Target, a DUF5133 domain-containing protein from Streptomyces: MLMPNETVITDVLRSYRVQESRMLRDPSDPESRARFQDAAYTLCVLMGRRTPLEAARLAERHLAALRDREGHATTTGEDIVQEPARS

Starting design, a minibinder of 64 residues: SAEEIRKLSLEEAIERASKSDRGKKFIRIMRRLVEYIYGSKEEVDRELRSLVIAFLLFFLWIAQ

Modelled complex:
């Protein structure tokens, strides 16, 4: 419930990377900047991190851990799985 | 409170999150993504609810 489905994480991270690339290629376009800002914010909310860089790193770690788990049937202990929010 | 937020239905969570521009944008983005990914309304509603609740908890957390 508190951790999003891996498919959502994958698509949000991919969108973030795509929108970052588009914005860097056309930085004067307000729509490109707005799409990037939206994608960056969405990733932050999804991963529970304040910056897009931290959120992207966490998303990548989570997905890498899931790939390893699928390949080796390893479970449980992960850095990024099911991280609860802190108050 | 966080416990109240976790108990919200999809409709209640959307109504609450839609009070802000950030919430409206988040819902729009997530709805399009979830509808593209998932085929059934039940899956879409379940996933969207989880995401909007995550938004509300994140917004609460930042406000502290």

The starting design met the target with its third and fourth helices. Binder R22, F26, F55 and F58 lay against a mostly helical patch formed by target Y41, T42, C44, V45 and G48, while binder W61 and I62 rested on target R50 in the adjoining loop. Nearer the target's N-terminus, binder L33, I37 and L51 covered target T7, V8 and D11, and binder Y38 made a hydrogen bond to target N5.

All structures and binding outcomes here were computed, and none was measured. Each step was made on, and compared with, the best design so far, called the template. Replacements always refer to binder positions.

## Step 1: R22E+F58L

Binder R22, in helix 3, lay against target Y41, and binder F58, in helix 4, covered target C44, V45 and G48. In mutant R22E+F58L, predicted target binding was greatly diminished, and the starting design remained the template.

The variant could not be placed reliably on the target, so its contacts were unknown. Reversing a charge and removing an aromatic ring could each have disturbed the interface, but their effects could not be separated here.

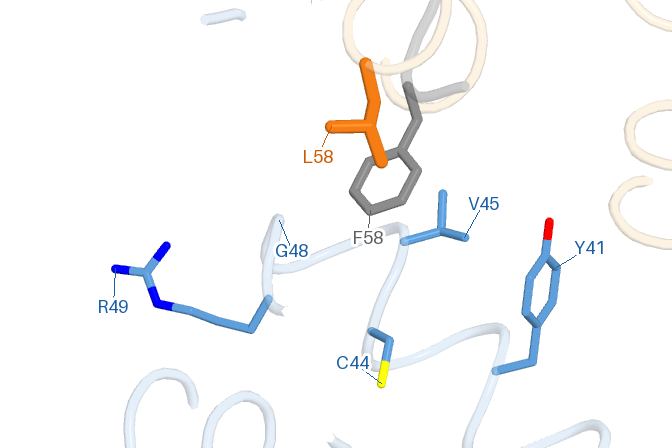
F58L with target Y41, C44, V45, G48 and R49, showing the old side chain in gray, the new one in orange and target residues in blue. Throughout, dashed lines are the polar contacts of just the one model drawn; the text counts only contacts that most of the models share.

## Step 2: S50I

Binder S50, in helix 4, only grazed target M1. There was reason to expect that S50I made binding much weaker, and it was set aside.

No dependable arrangement of the complex emerged. The branched isoleucine may have been too bulky for the position, though the faint contact made by serine did not account for so large a loss.

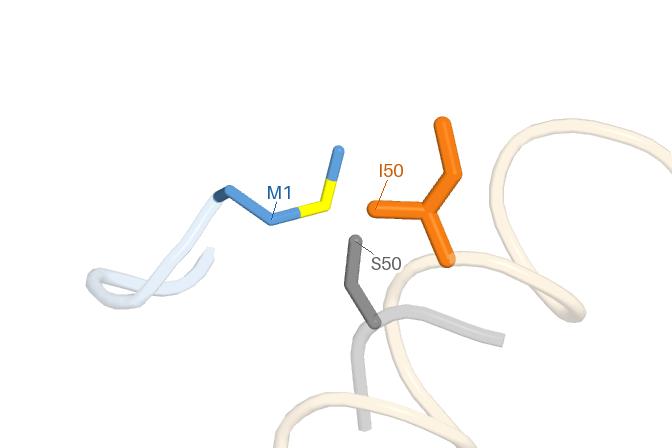
S50I beside target M1, with the variant laid onto the template's pose.

## Step 3: S50N

The same serine, at the edge of target M1, was replaced with polar asparagine. The prediction suggested that S50N might render the binder far less potent at binding than the template, so serine stayed.

The binder's placement was again uncertain. Since a polar and a nonpolar replacement had both fared badly, their greater size seemed a likelier cause than their polarity.

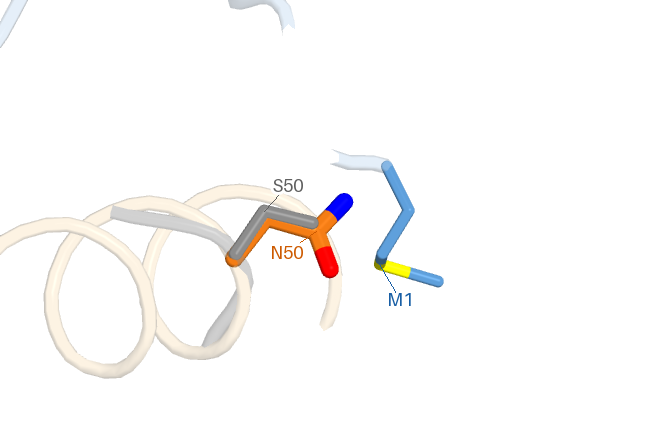
S50N beside target M1, with the variant superimposed on the template's pose.

## Step 4: F59E

Binder F59, in helix 4, had no consistent contact with the target. Mutant F59E showed greatly enhanced binding in the prediction and became the template.

E59 formed a hydrogen bond to target Y41, and binder W61 gained contact with target G48. A carboxylate is a good partner for a tyrosine hydroxyl, which may have helped. Removing a large hydrophobic ring that had no steady partner on the target may have mattered as much or more.

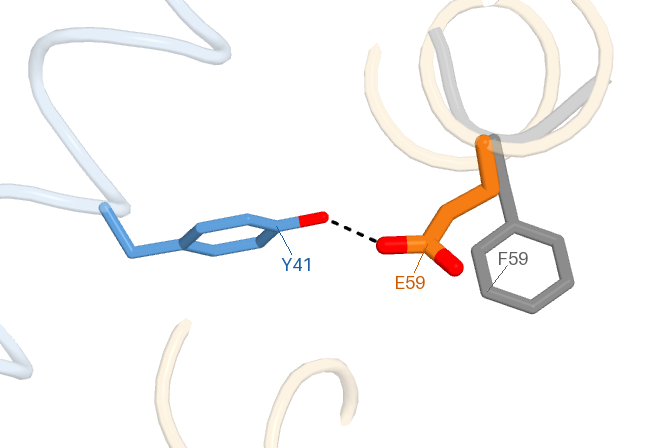
F59E with target Y41.

## Step 5: F26S

Binder F26, in helix 3, rested on target T42 and V45. There was reason to expect much weaker binding with F26S, and the template was unchanged.

S26 only brushed target Y41, the binder shifted on the target, and binder F58 lost its contact with target G48. Serine was probably too small and polar to cover the methyl groups of threonine and valine, a contact that appeared to help hold the binder in position.

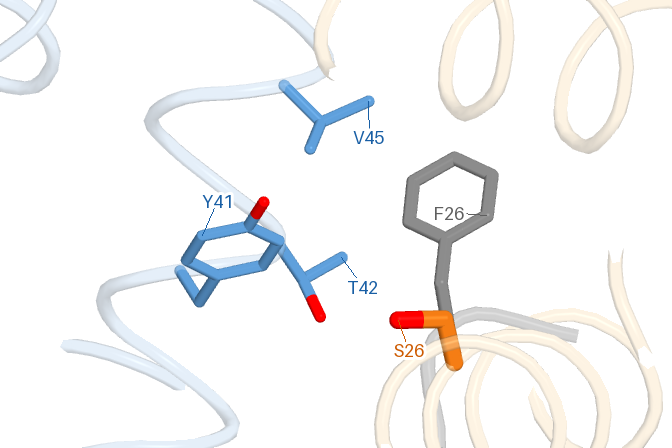
F26S with target Y41, T42 and V45.

## Step 6: F26N

Asparagine was next put in place of the F26 ring that covered target T42 and V45. By the computed result, F26N was likely to leave the binder far less potent at binding than the template, and it was not kept.

N26 made a hydrogen bond to target T42 but no longer lay against V45. One polar bond was apparently a poor exchange for a broad nonpolar contact.

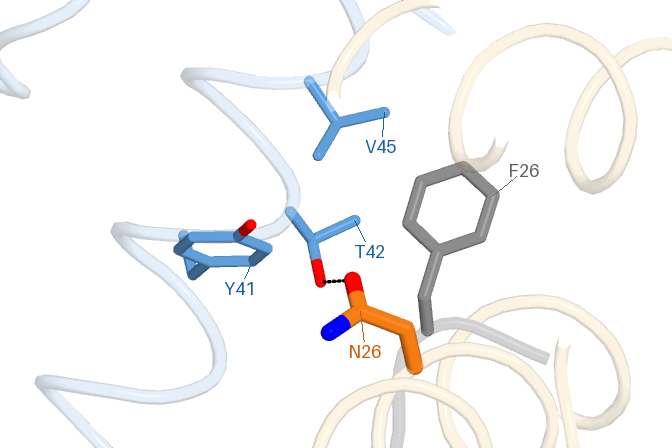
F26N with target Y41, T42 and V45.

## Step 7: F58V

In the current template, binder F58 spanned target Y41, C44, V45, G48 and R49. For mutant F58V, modelled binding was sharply diminished, so phenylalanine was retained.

The variant had no trustworthy bound position. Valine is hydrophobic, but it is short and less suited to a helix, and it probably could not bridge the target's helix and loop as the ring had.

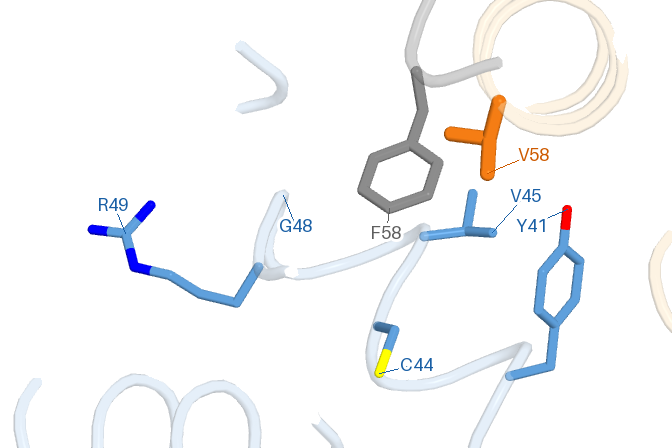
F58V with target Y41, C44, V45, G48 and R49.

## Step 8: F58L

Leucine, this time as a lone replacement, took the place of F58 over the stretch from target Y41 to R49. There were grounds to expect that F58L made binding far weaker, and the template stood.

L58 still met target Y41, C44 and V45, but not G48 or R49, and binder W61 also lost target G48. New contacts from binder I37 to target N5 and from binder I62 to target Y41 did not compensate. The position seemed to need a side chain large and flat enough to reach the loop.

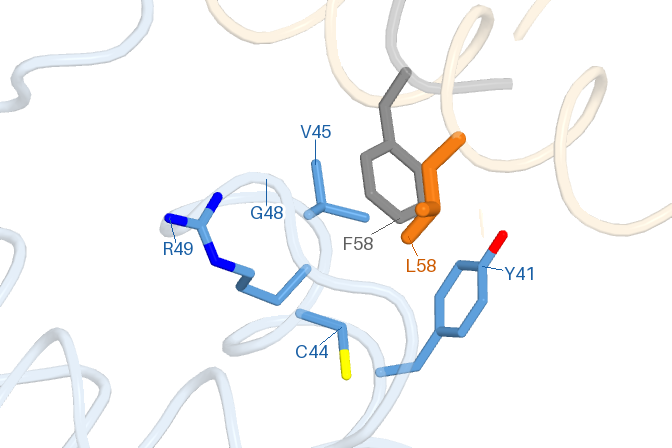
F58L with target Y41, C44, V45, G48 and R49.

## Step 9: F26K

Binder F26, the partner of target T42 and V45, was replaced with long, flexible lysine. F26K was predicted to render the binder much less potent at binding than the template and was dropped.

The complex was too uncertain for contacts to be read. Lysine presumably brought a charge to a largely nonpolar spot without supplying the ring's flat surface, in line with the losses for serine and asparagine.

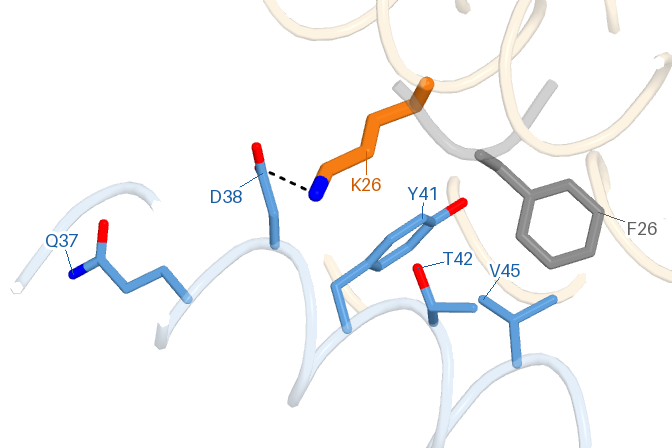
F26K with target Q37, D38, Y41, T42 and V45.

## Step 10: Y36R

Binder Y36, in helix 3, made no lasting contact with the target. In mutant Y36R, predicted binding was enhanced, and the replacement joined F59E in the template.

R36 had no steady partner in this model either, so the contacts did not explain the gain. A longer-range attraction to the acidic target D11 was one possibility.

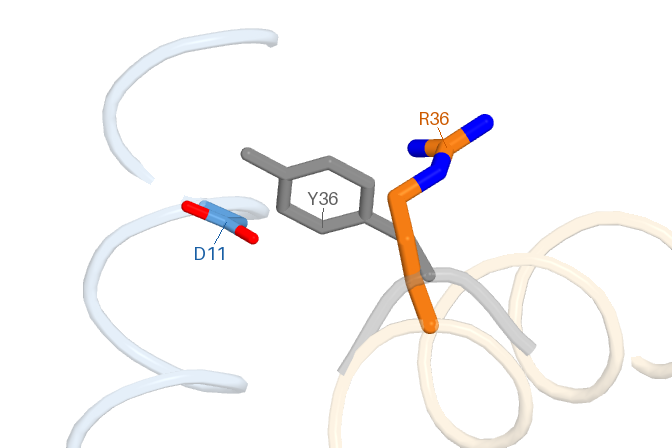
Y36R with target D11.

## Step 11: I29S+F58I

Binder I29, in helix 3, lightly touched target T42, while binder F58 covered target Y41, C44, V45, G48 and R49. There was reason to expect that I29S+F58I made binding much weaker, and neither replacement was carried forward.

S29 had no regular target contact, and I58 kept only target V45 and G48. The binder moved, and its K25 no longer lay against target D38. Loss of the ring was a plausible cause, given steps 7 and 8, although I29S may have contributed.

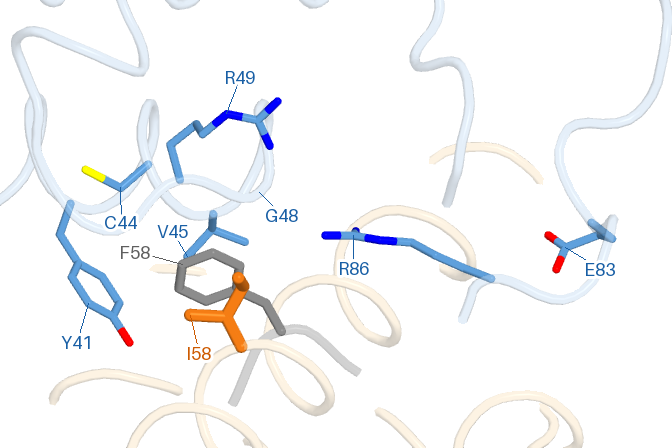
F58I with target residues including Y41, C44, V45, G48 and R49.

## Step 12: A54R+L57E

In helix 4, binder A54 just reached target V45, and binder L57 had no consistent target contact. The model indicated that A54R+L57E might render the binder more potent at binding than the template, and both replacements were adopted.

R54 made hydrogen bonds to the backbone of target L2 and L46 and lay along target P4, V45 and L46. E57 found no steady partner. Arginine looked the likelier contributor, its long stem suiting the nonpolar residues and its tip the backbone carbonyls, but this step did not isolate it.

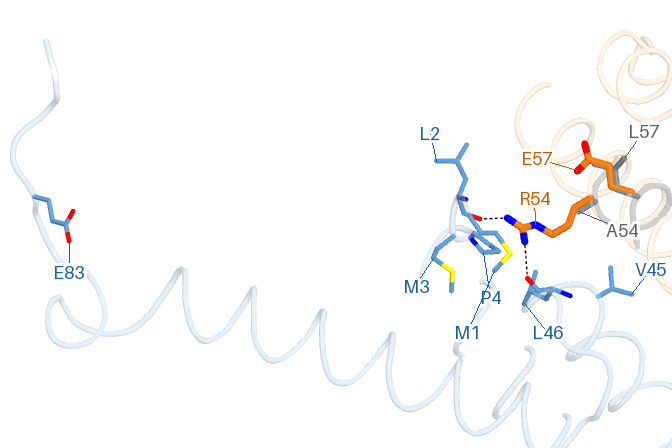
A54R+L57E with target residues including L2, P4, V45 and L46.

## Step 13: K25R+R54A

Binder K25, in helix 3, lay against target D38 and formed a salt bridge with it, while binder R54 linked target L2 and P4 with V45 and L46. Mutant K25R+R54A had diminished binding in the prediction, so the template was retained.

R25 kept both the packing and the salt bridge, whereas A54 touched only target L2. This pointed to the shortened side chain at position 54, without ruling out a cost from K25R.

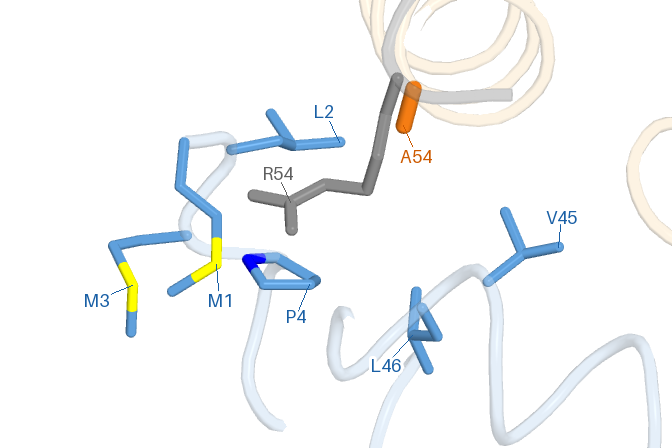
R54A with target M1, L2, M3, P4, V45 and L46.

## Step 14: L33E+R54K

Binder L33, in helix 3, sat on target V8 and D11. Binder R54 bonded to the backbone of target L2 and L46 and lay along P4, V45 and L46. There was reason to expect that L33E+R54K made binding neither appreciably stronger nor weaker, and the template stayed as it was.

E33 still touched target D11, bringing like charges together, and K54 rested on target L46 without the backbone bonds. These contacts did not readily explain the even result. A long, positive side chain may have been enough at position 54, or the two replacements may have offset each other.

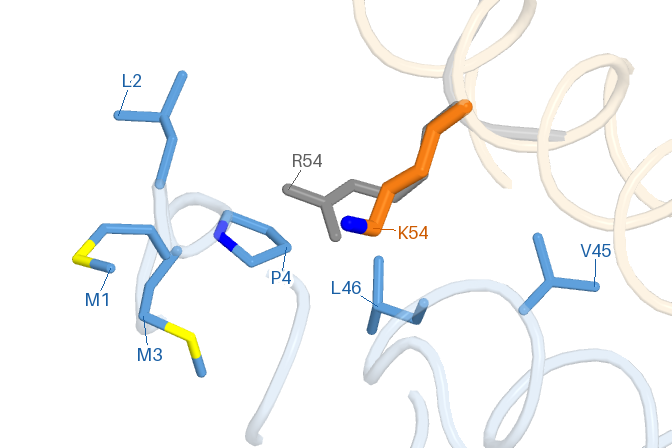
R54K with target M1, L2, M3, P4, V45 and L46.

## Step 15: M30V+E59M

Binder M30, in helix 3, lay against target V8, and binder E59 held its hydrogen bond to target Y41. As modelled, M30V+E59M left the binder about as potent at binding as the template, and the pair was not adopted.

V30 only skimmed target T42, as M59 did target Y41. Binder F55 gained contact with target Y41, while binder F58 lost target R49. The hydrogen bond appeared dispensable in this combination, suggesting that step 4 may have owed much to the removal of phenylalanine.

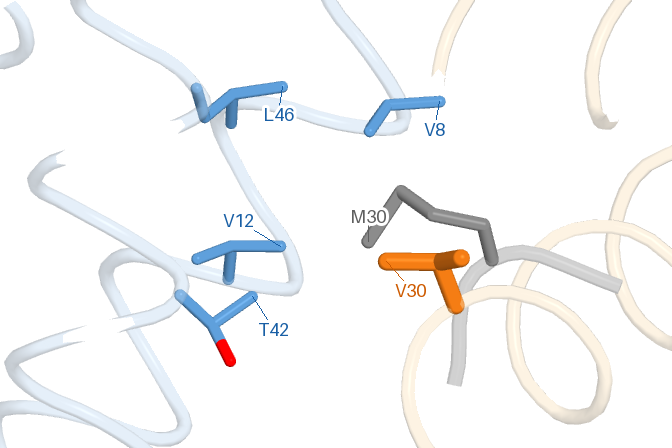
M30V with target V8, V12, T42 and L46.

## Step 16: R54A

Binder R54, in contact with target L2, P4, V45 and L46, was replaced with alanine and nothing else was changed. In mutant R54A, computed binding was diminished, and arginine was kept.

A54 made only a glancing contact with target V45. Because E57 was still present, the loss isolated a contribution from R54, probably through its reach, its positive charge or both.

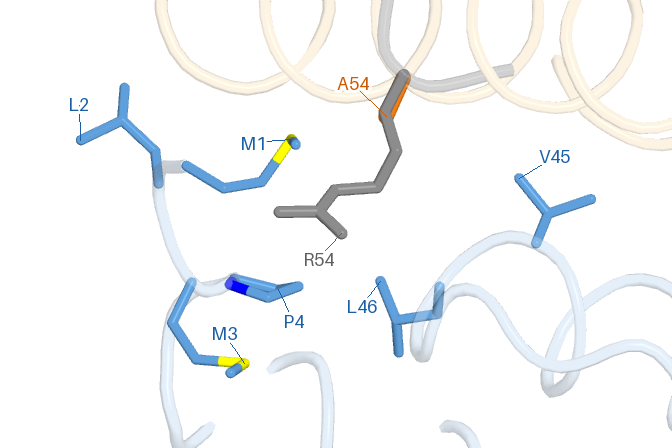
R54A alone, with target M1, L2, M3, P4, V45 and L46.

## The resulting design

The best design overall came from step 12 and carried Y36R+A54R+L57E+F59E. Its predicted binding was far better than that of the starting design, and its interface was modelled with confidence. In this complex, binder R36 formed a salt bridge with target D11.

Final sequence: SAEEIRKLSLEEAIERASKSDRGKKFIRIMRRLVERIYGSKEEVDRELRSLVIRFLEFELWIAQ

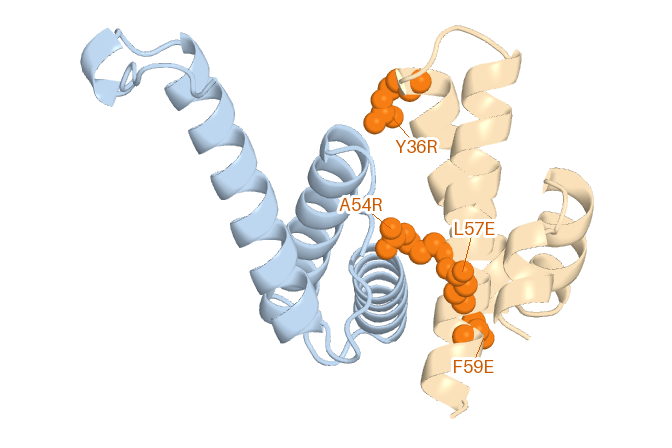
The whole final complex, with the target in pale blue, the binder in pale orange and the side chains that differ from the start as orange spheres.

## What this target wants from a binder

Above all, the predictions favored two phenylalanines on the binder: F26 over target T42 and V45, and F58 reaching from target Y41, C44 and V45 to the loop at G48 and R49. They also favored a long, positive side chain at binder position 54, where arginine linked the target's N-terminus to V45 and L46. Lysine was tolerated there alongside another replacement.

Around this core, the preferred design set binder K25 and R36 against the acidic target D38 and D11, and binder W61 against target G48 and R50, although K25 was never varied alone and W61 never at all. At binder position 59, near target Y41, glutamate was much preferred to phenylalanine, and methionine was tolerated in a pair. Binder positions 30 and 33 also accepted paired replacements, while the value of E57 remained unresolved.

The predictions argued against polar or charged side chains at binder position 26, smaller aliphatic ones at 58, alanine at 54, and enlarging S50 to isoleucine or asparagine.